# Tuning a minibinder against a TIGR02647 family protein

A glycine, the one residue without a side chain, lies in the strand that runs through this site on a TIGR02647 family protein. Its backbone is open to pairing, with charged and hydrophobic side chains nearby.

Target: MSYTPELVAELEILVLFPLDSTKEGLKVHQTAAPTAIAAAKRLHAKGLIDQPDGGYLTSLGRDAAEQAQTLLTILTTATTKEAA

Starting binder: SRAERIARRVRAYRRRKRLPVRVVDAVEVMVPGPGGMHPRLVFTLQQASGAVLDFFSDDVDDEAATERYLIRAAERLA

Predicted structure:
């Protein structure tokens, strides 16, 4: 099965990062949802973010975040409306 | 402070757009980096569930960029 709940949780974190800045990042608070805390750890283990709880995207993480955000934009945008 | 100024604008936006996410803290802190201590703006956003995320910016003089970042985050957390 391609999109597991675990992968979706990782994508939800990736789409929060800015793509036009290397000076901005995030951290999953210890009071965050358990699924978000675990997803951040998996992203770090995959080399996509630089800290187990967030931090900055790595180069590979930025590539992944760009794809995730582009896909999300396409899927959430009505095809006839986005650029008219 | 610049953190508080940015937070006020984001709070106004989220109220106007009726986003459930709230900005529950906005601070400027000094953090260590390669060139020594530098300022960082840290914004704590809370989802409707009560779950909390910290969003930070080290580009402290570009308030518009930080505001855009937080607005996008608030929309995606909605």
């Amino acid at each position: 099965m391609s999109y597991t709940p675990e992968l979706v949780a990782e994508l939800e974190i990736l789409v929060l990062f800015p793509l036009d800045s290397t000076k901005e990042g995030l951290k999953v608070h210890q009071t965050a949802a358990p699924t978000a805390i675990a997803a951040a750890k998996r992203l770090h283990a995959k080399g996509l973010i630089d800290q187990p709880d967030g931090g900055y995207l790595t180069s590979l993480g930025r590539d992944a975040a760009e794809q995730a955000q582009t896909l999300l934009t396409i899927l959430t945008t009505a095809t006839t409306k986005e650029a008219a | 402070s610049r953190a508080e100024r940015i937070a006020r604008r984001v709070r106004a936006y989220r109220r106007r757009k009726r986003l459930p996410v709230r900005v529950v803290d906005a601070v400027e802190v000094m953090v260590p980096g390669p060139g020594g201590m530098h300022p960082r703006l840290v914004f704590t956003l809370q989802q409707a569930s009560g779950a909390v995320l910290d969003f930070f910016s080290d580009d402290v003089d570009d308030e518009a960029a930080t505001e855009r970042y937080l607005i996008r985050a608030a929309e995606r957390l909605a």

All structures and outcomes here are computed rather than measured, so read every effect on binding as a prediction.

The 78-residue binder lays its third strand along the target's strand, with Val52, Asp54, Phe56 and the loop residue Asp58 making backbone hydrogen bonds to target His29, Lys27, Gly25 and Lys23, respectively. Its second helix covers target Val15, Leu16 and Pro18. Every swap is in the binder, and each design is built on and compared with the best design so far.

## Leu53 to Asp, Thr66 to Lys, Tyr69 to Val

With Leu53 to Asp, Thr66 to Lys and Tyr69 to Val, computed binding goes down. On the strand, aspartate gives up leucine's hydrophobic contact with target Val28. On the helix, valine still touches target Pro18 but no longer reaches Glu24 or Gly25. These losses seem to outweigh a new salt bridge from Lys66 to target Glu24.

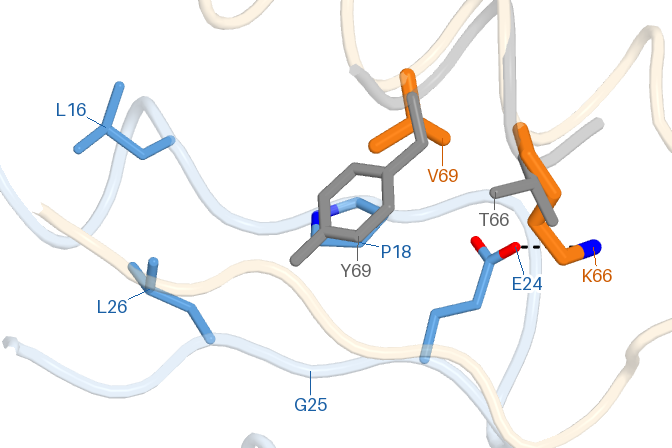
Tyr69 to Val and Thr66 to Lys near target Pro18, Glu24 and Gly25, with old side chains gray, new ones orange and target residues blue. Here and below, any dashes link polar atoms that lie close in one sampled model; a bond that most other predictions lack is treated as absent in the text.

## Glu28 to Val, Val52 to Leu

Swapping Glu28 to Val and Val52 to Leu leaves predicted binding about level. Position 28, on the first strand, has no lasting target contact either way. Leu52 rests against target His29 without valine's backbone bond, while binder Asp54 gains a hydrogen bond to that histidine, perhaps compensating. The starting design stays.

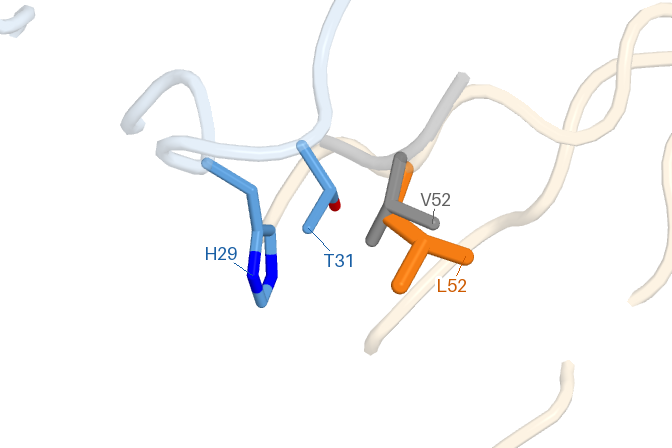
Val52 to Leu beside target His29 and Thr31.

## Tyr69 to Phe, Arg76 to Ala

The design with Tyr69 to Phe and Arg76 to Ala ranks far lower. It has no reliable modeled pose, so only the old contacts offer clues. Phenylalanine lacks the hydroxyl that bonds to the target's Gly25 backbone, and alanine is probably too short to cover target Val15, Leu16 and Leu72 as arginine does.

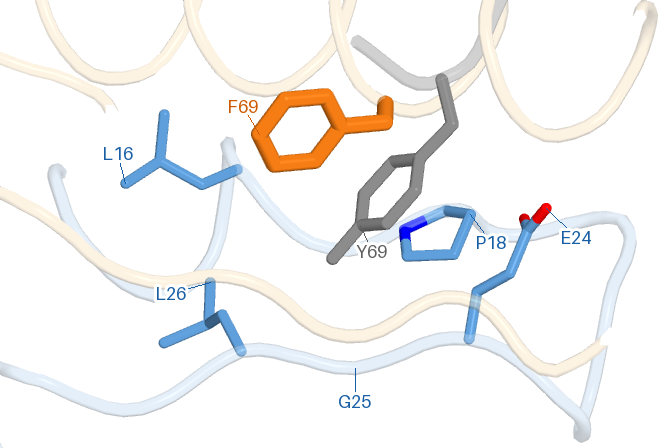
Tyr69 to Phe, laid onto the earlier design's pose, near target Pro18, Glu24 and Gly25.

## Phe56 to Ile, Ala65 to Lys

The predicted effect of Phe56 to Ile and Ala65 to Lys is negative. The flat phenylalanine ring lies against target Gly25, Leu26, Gly55 and Tyr56. Branched isoleucine keeps the backbone bond but leans on target Lys27 instead, suggesting that this surface suits a ring. Lys65 adds a contact from the helix to target Ser21.

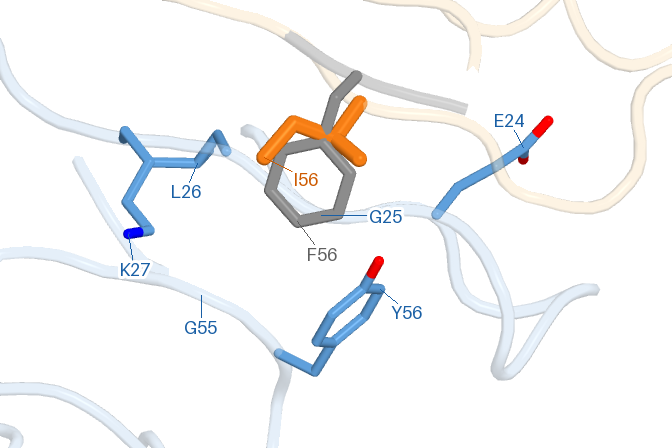
Phe56 to Ile among target Gly25, Leu26, Lys27, Gly55 and Tyr56.

## Ala51 to Ser, Val52 to Glu

With Ala51 to Ser and Val52 to Glu, computed binding goes up. Serine keeps alanine's contact with target Ala32 and adds a hydrogen bond to the target's Ala33 backbone. Glutamate, like valine, pairs with and rests on target His29. Polar side chains may suit this end of the strand, though neither swap is tested alone. Both carry forward.

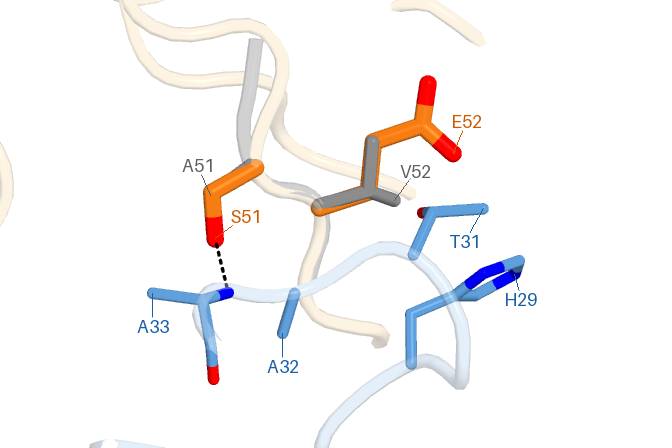
Val52 to Glu and Ala51 to Ser by target His29, Thr31, Ala32 and Ala33.

## His38 to Arg, Ser49 to Asp

Changing His38 to Arg and Ser49 to Asp gives a design that ranks higher. Arg38, on the second strand, only grazes target Tyr56, and Asp49, in a loop, has no stable target contact, so their own contacts do not explain the gain. Binder Glu52 shifts from target His29 to hydrogen bond with Thr31, and Ser51 trades its bond to target Ala33 for packing. This becomes the best design so far.

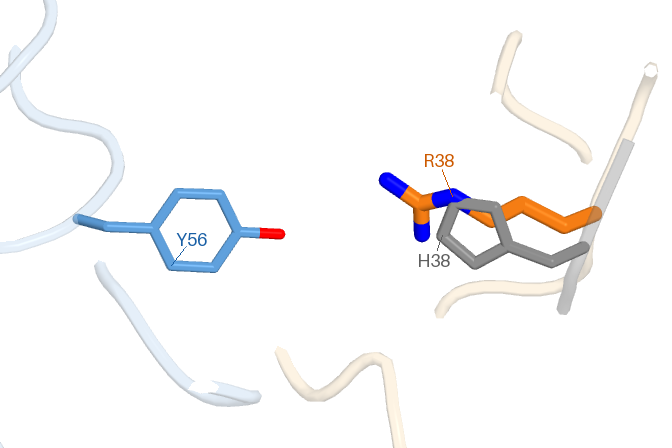
His38 to Arg near target Tyr56.

## Arg40 to Phe, Leu53 to Phe, Asp54 to Asn

A design carrying Arg40 to Phe, Leu53 to Phe and Asp54 to Asn is expected to be a much weaker binder. Phe40 cannot make arginine's hydrogen bond to target Tyr56. Asn54 keeps its backbone pairing but loses aspartate's hold on target His29. The larger Phe53 reaches target Leu16 as well as Val28, yet the extra hydrophobic contact does not rescue the combination.

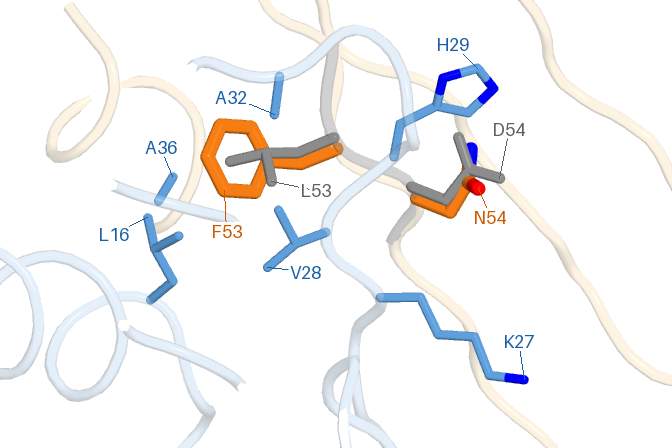
Leu53 to Phe and Asp54 to Asn with target Leu16, Lys27, Val28 and His29.

## Ile6 to Val, Tyr69 to Leu

After Ile6 to Val and Tyr69 to Leu, computed binding goes down sharply. Position 6, in the first helix, does not engage the target, making position 69 the likelier cause. Leucine still meets target Pro18 and Glu24 but has no polar tip to bond with target Gly25. Binder Glu52 also loses its bonds to target Thr31.

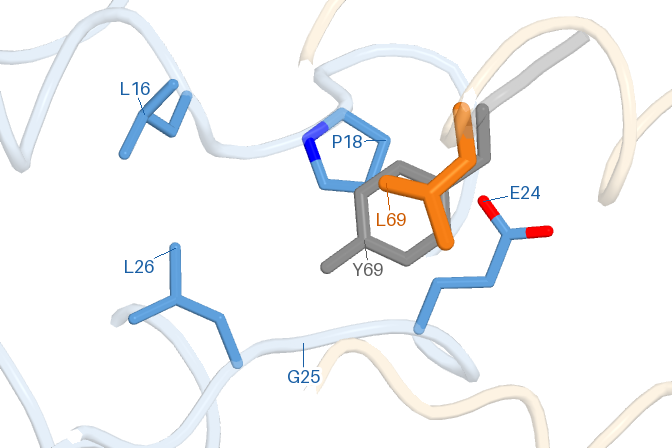
Tyr69 to Leu near target Pro18, Glu24 and Gly25.

## Phe56 to Gly, Arg72 to Ser

For Phe56 to Gly with Arg72 to Ser, the predicted effect is strongly negative. The binder cannot be placed with confidence. Glycine removes the ring from the middle of the interface and may loosen the strand. Serine is probably too short to replace arginine's hydrogen bonds to target Gln69 and the backbone of target Val15, Leu16 and Phe17.

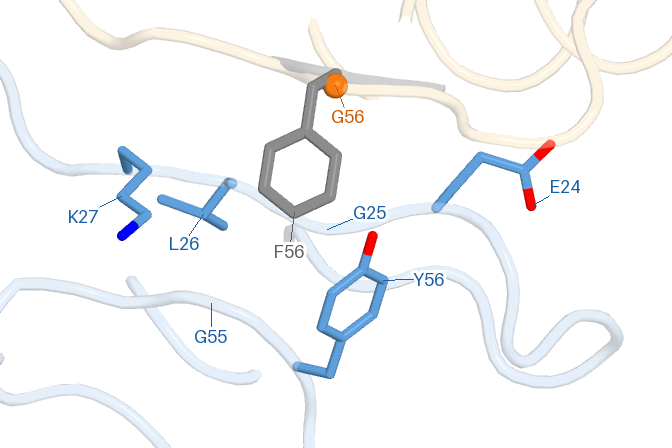
Phe56 to Gly among target Gly25, Leu26, Gly55 and Tyr56.

## Arg38 to His, Glu52 to Val

Reverting Arg38 to His and Glu52 to Val makes the design rank far lower. Valine loses the backbone and side-chain hydrogen bonds to target Thr31 and scarcely reaches it. Histidine gives up only a glancing contact with target Tyr56, so glutamate looks like the greater loss, although the swaps are not separated.

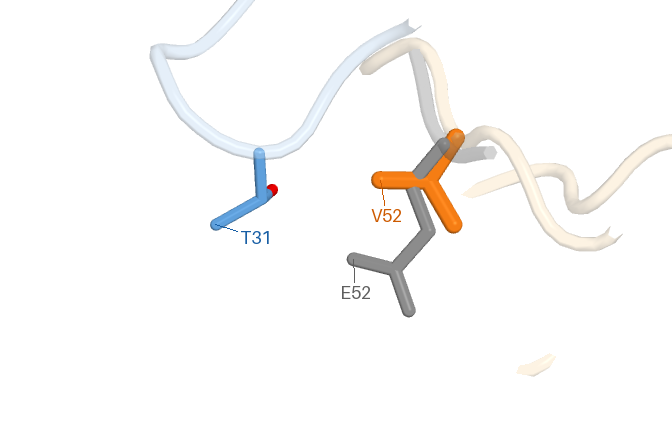
Glu52 to Val beside target Thr31.

## Arg40 to Lys, Arg76 to His

Arg40 to Lys and Arg76 to His together send computed binding down. Lysine keeps the charge but loses the hydrogen bond to target Tyr56, which may need arginine's longer reach. Histidine still covers target Val15 and Leu16 but falls short of Leu72.

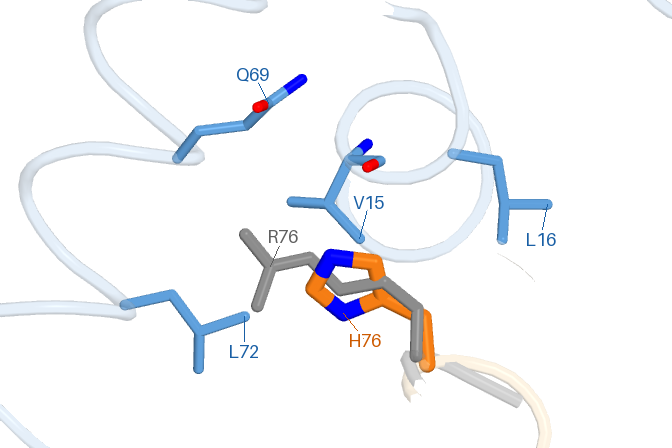
Arg76 to His with target Val15, Leu16, Gln69 and Leu72.

## Arg40 to Lys, Leu53 to Ser

Pairing Arg40 to Lys with Leu53 to Ser is expected to give a weaker binder. The bond to target Tyr56 disappears again, and small, polar serine only brushes target Val28. As with aspartate earlier, the result is consistent with a need for hydrophobic bulk at position 53.

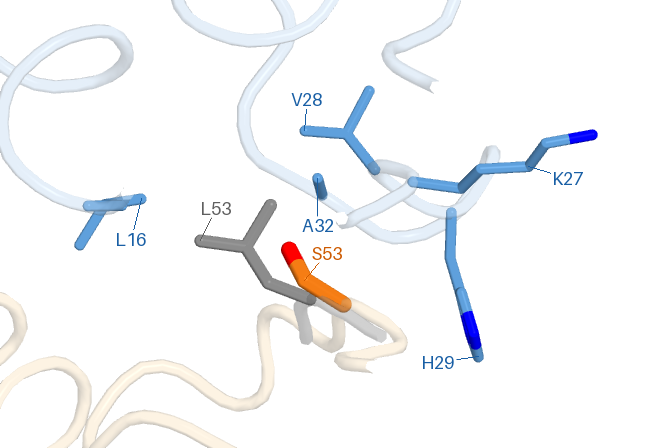
Leu53 to Ser near target Leu16, Lys27, Val28 and His29.

## Asp25 to Arg, Val29 to Glu, Tyr69 to Arg

The predicted effect of Asp25 to Arg, Val29 to Glu and Tyr69 to Arg is positive. Arg69 gives up tyrosine's bond to target Gly25, keeps the packing against target Pro18 and Glu24, and forms salt bridges with target Asp20 and Glu24. A long, positively charged side chain plausibly suits this acidic patch.

Binder Glu52 also moves back from target Thr31 to His29. The first-strand swaps at 25 and 29 make no persistent target contact, though they could act indirectly. All three swaps carry forward.

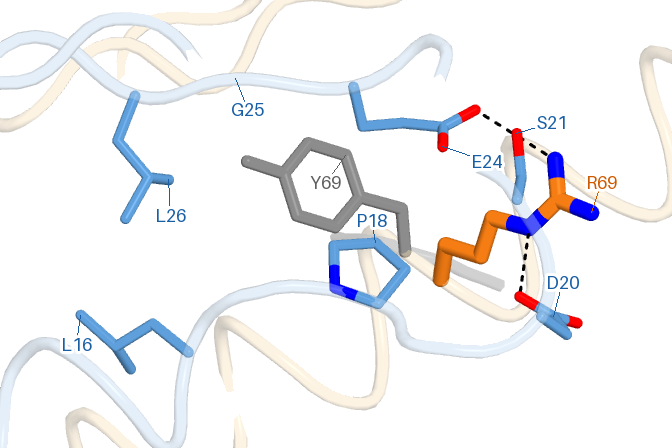
Tyr69 to Arg among target Pro18, Asp20, Glu24 and Gly25.

## Glu52 to Thr, Phe55 to Tyr, Arg69 to Ser

With Glu52 to Thr, Phe55 to Tyr and Arg69 to Ser, the design ranks far lower. Ser69 and Tyr55 both hydrogen bond to target Glu24, but the arginine's salt bridges vanish and the ring at 55 leaves target Leu26. Thr52 keeps the backbone pairing while its side chain bonds to target Thr31 instead of His29. Neutral hydrogen bonds appear to be poor replacements here.

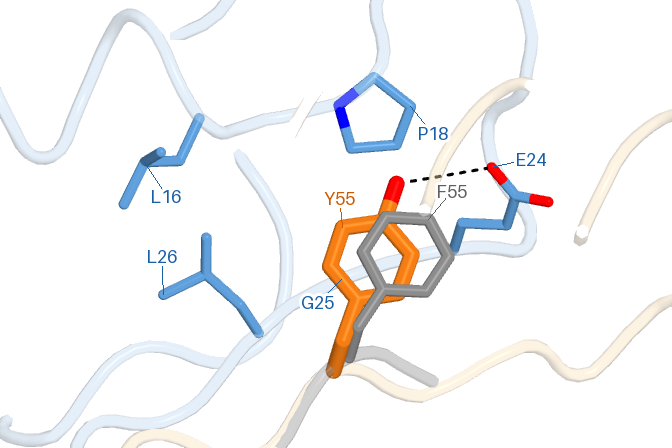
Phe55 to Tyr near target Pro18, Glu24 and Leu26.

## Phe56 to Tyr, Arg72 to Thr

Following Phe56 to Tyr and Arg72 to Thr, computed binding is essentially unchanged. The new ring keeps the backbone bond and the packing against target Gly25, Leu26 and Tyr56, though not Gly55, which fits a preference for an aromatic residue. In this background, neither arginine nor threonine at binder position 72 holds a target contact. The swaps are not kept.

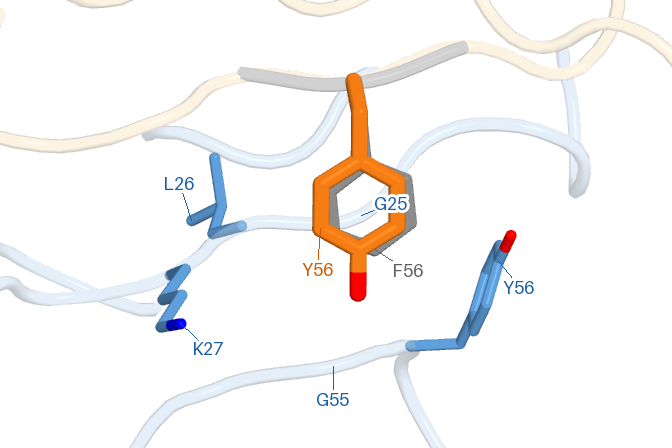
Binder Phe56 to Tyr among target Gly25, Leu26, Gly55 and Tyr56.

## Ser51 to Ala, Glu52 to Val, Arg69 to Tyr

Returning Ser51 to Ala, Glu52 to Val and Arg69 to Tyr has a large negative predicted effect. Tyrosine regains its bond to target Gly25 but cannot form the salt bridges. Val52 touches target His29 without hydrogen bonding, and Ala51 slips off target Ala32. This supports the three earlier swaps as a group.

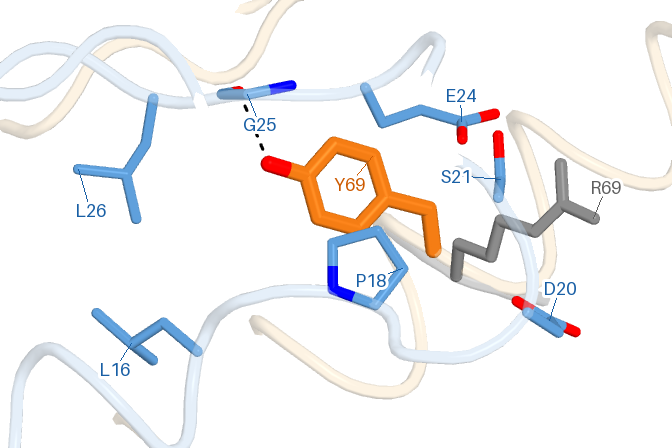
Arg69 to Tyr near target Pro18, Asp20, Glu24 and Gly25.

## Glu52 to Asn, Asp54 to Asn

The design with Glu52 to Asn and Asp54 to Asn is expected to be a far weaker binder. Backbone pairing survives, but both side chains lose their hydrogen bonds to target His29, with Asn52 bonding to target Thr31 instead. The histidine seems to favor carboxylates over neutral amides.

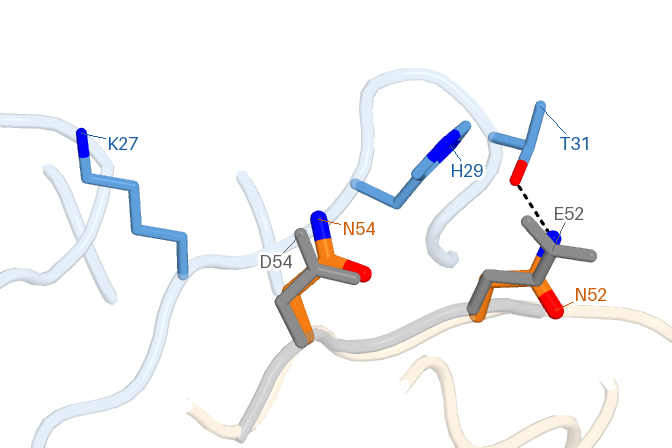
Asp54 to Asn and Glu52 to Asn beside target Lys27, His29 and Thr31.

## The final design and what the target wants

The best design overall combines Asp25 to Arg, Val29 to Glu, His38 to Arg, Ser49 to Asp, Ala51 to Ser, Val52 to Glu and Tyr69 to Arg. It ranks far higher than the start, and its interface is modeled with confidence.

Final binder: SRAERIARRVRAYRRRKRLPVRVVRAVEEMVPGPGGMRPRLVFTLQQADGSELDFFSDDVDDEAATERRLIRAAERLA

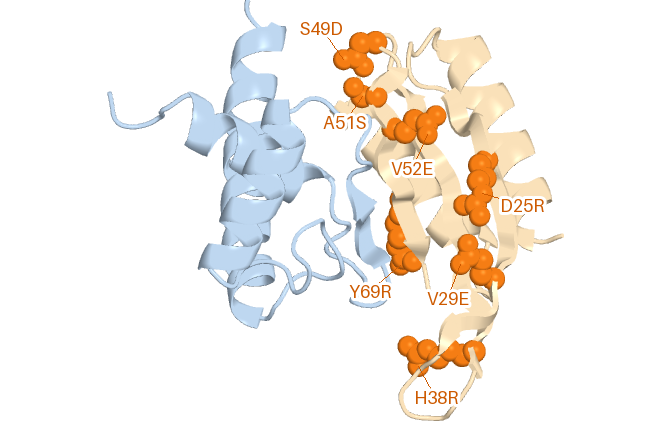
The final complex, with the target pale blue, the binder pale orange and side chains that differ from the start as orange spheres.

The predictions favor a binder strand that pairs with the target backbone from Lys23 to His29. Along it, they favor acidic residues at 52 and 54 for target His29, leucine at 53 for target Leu16 and Val28, phenylalanine at 55 against target Leu26, and an aromatic ring at 56 over target Gly25.

Around the strand, they favor arginine at 69 for target Asp20 and Glu24, at 40 for target Tyr56, and at 76 across target Val15 and Leu72.

They disfavor neutralizing the acidic pair, placing small polar residues at 53, removing the ring at 56, and shortening the side chains at 40, 69 or 76. Because the swaps come in groups, each of these preferences remains an inference.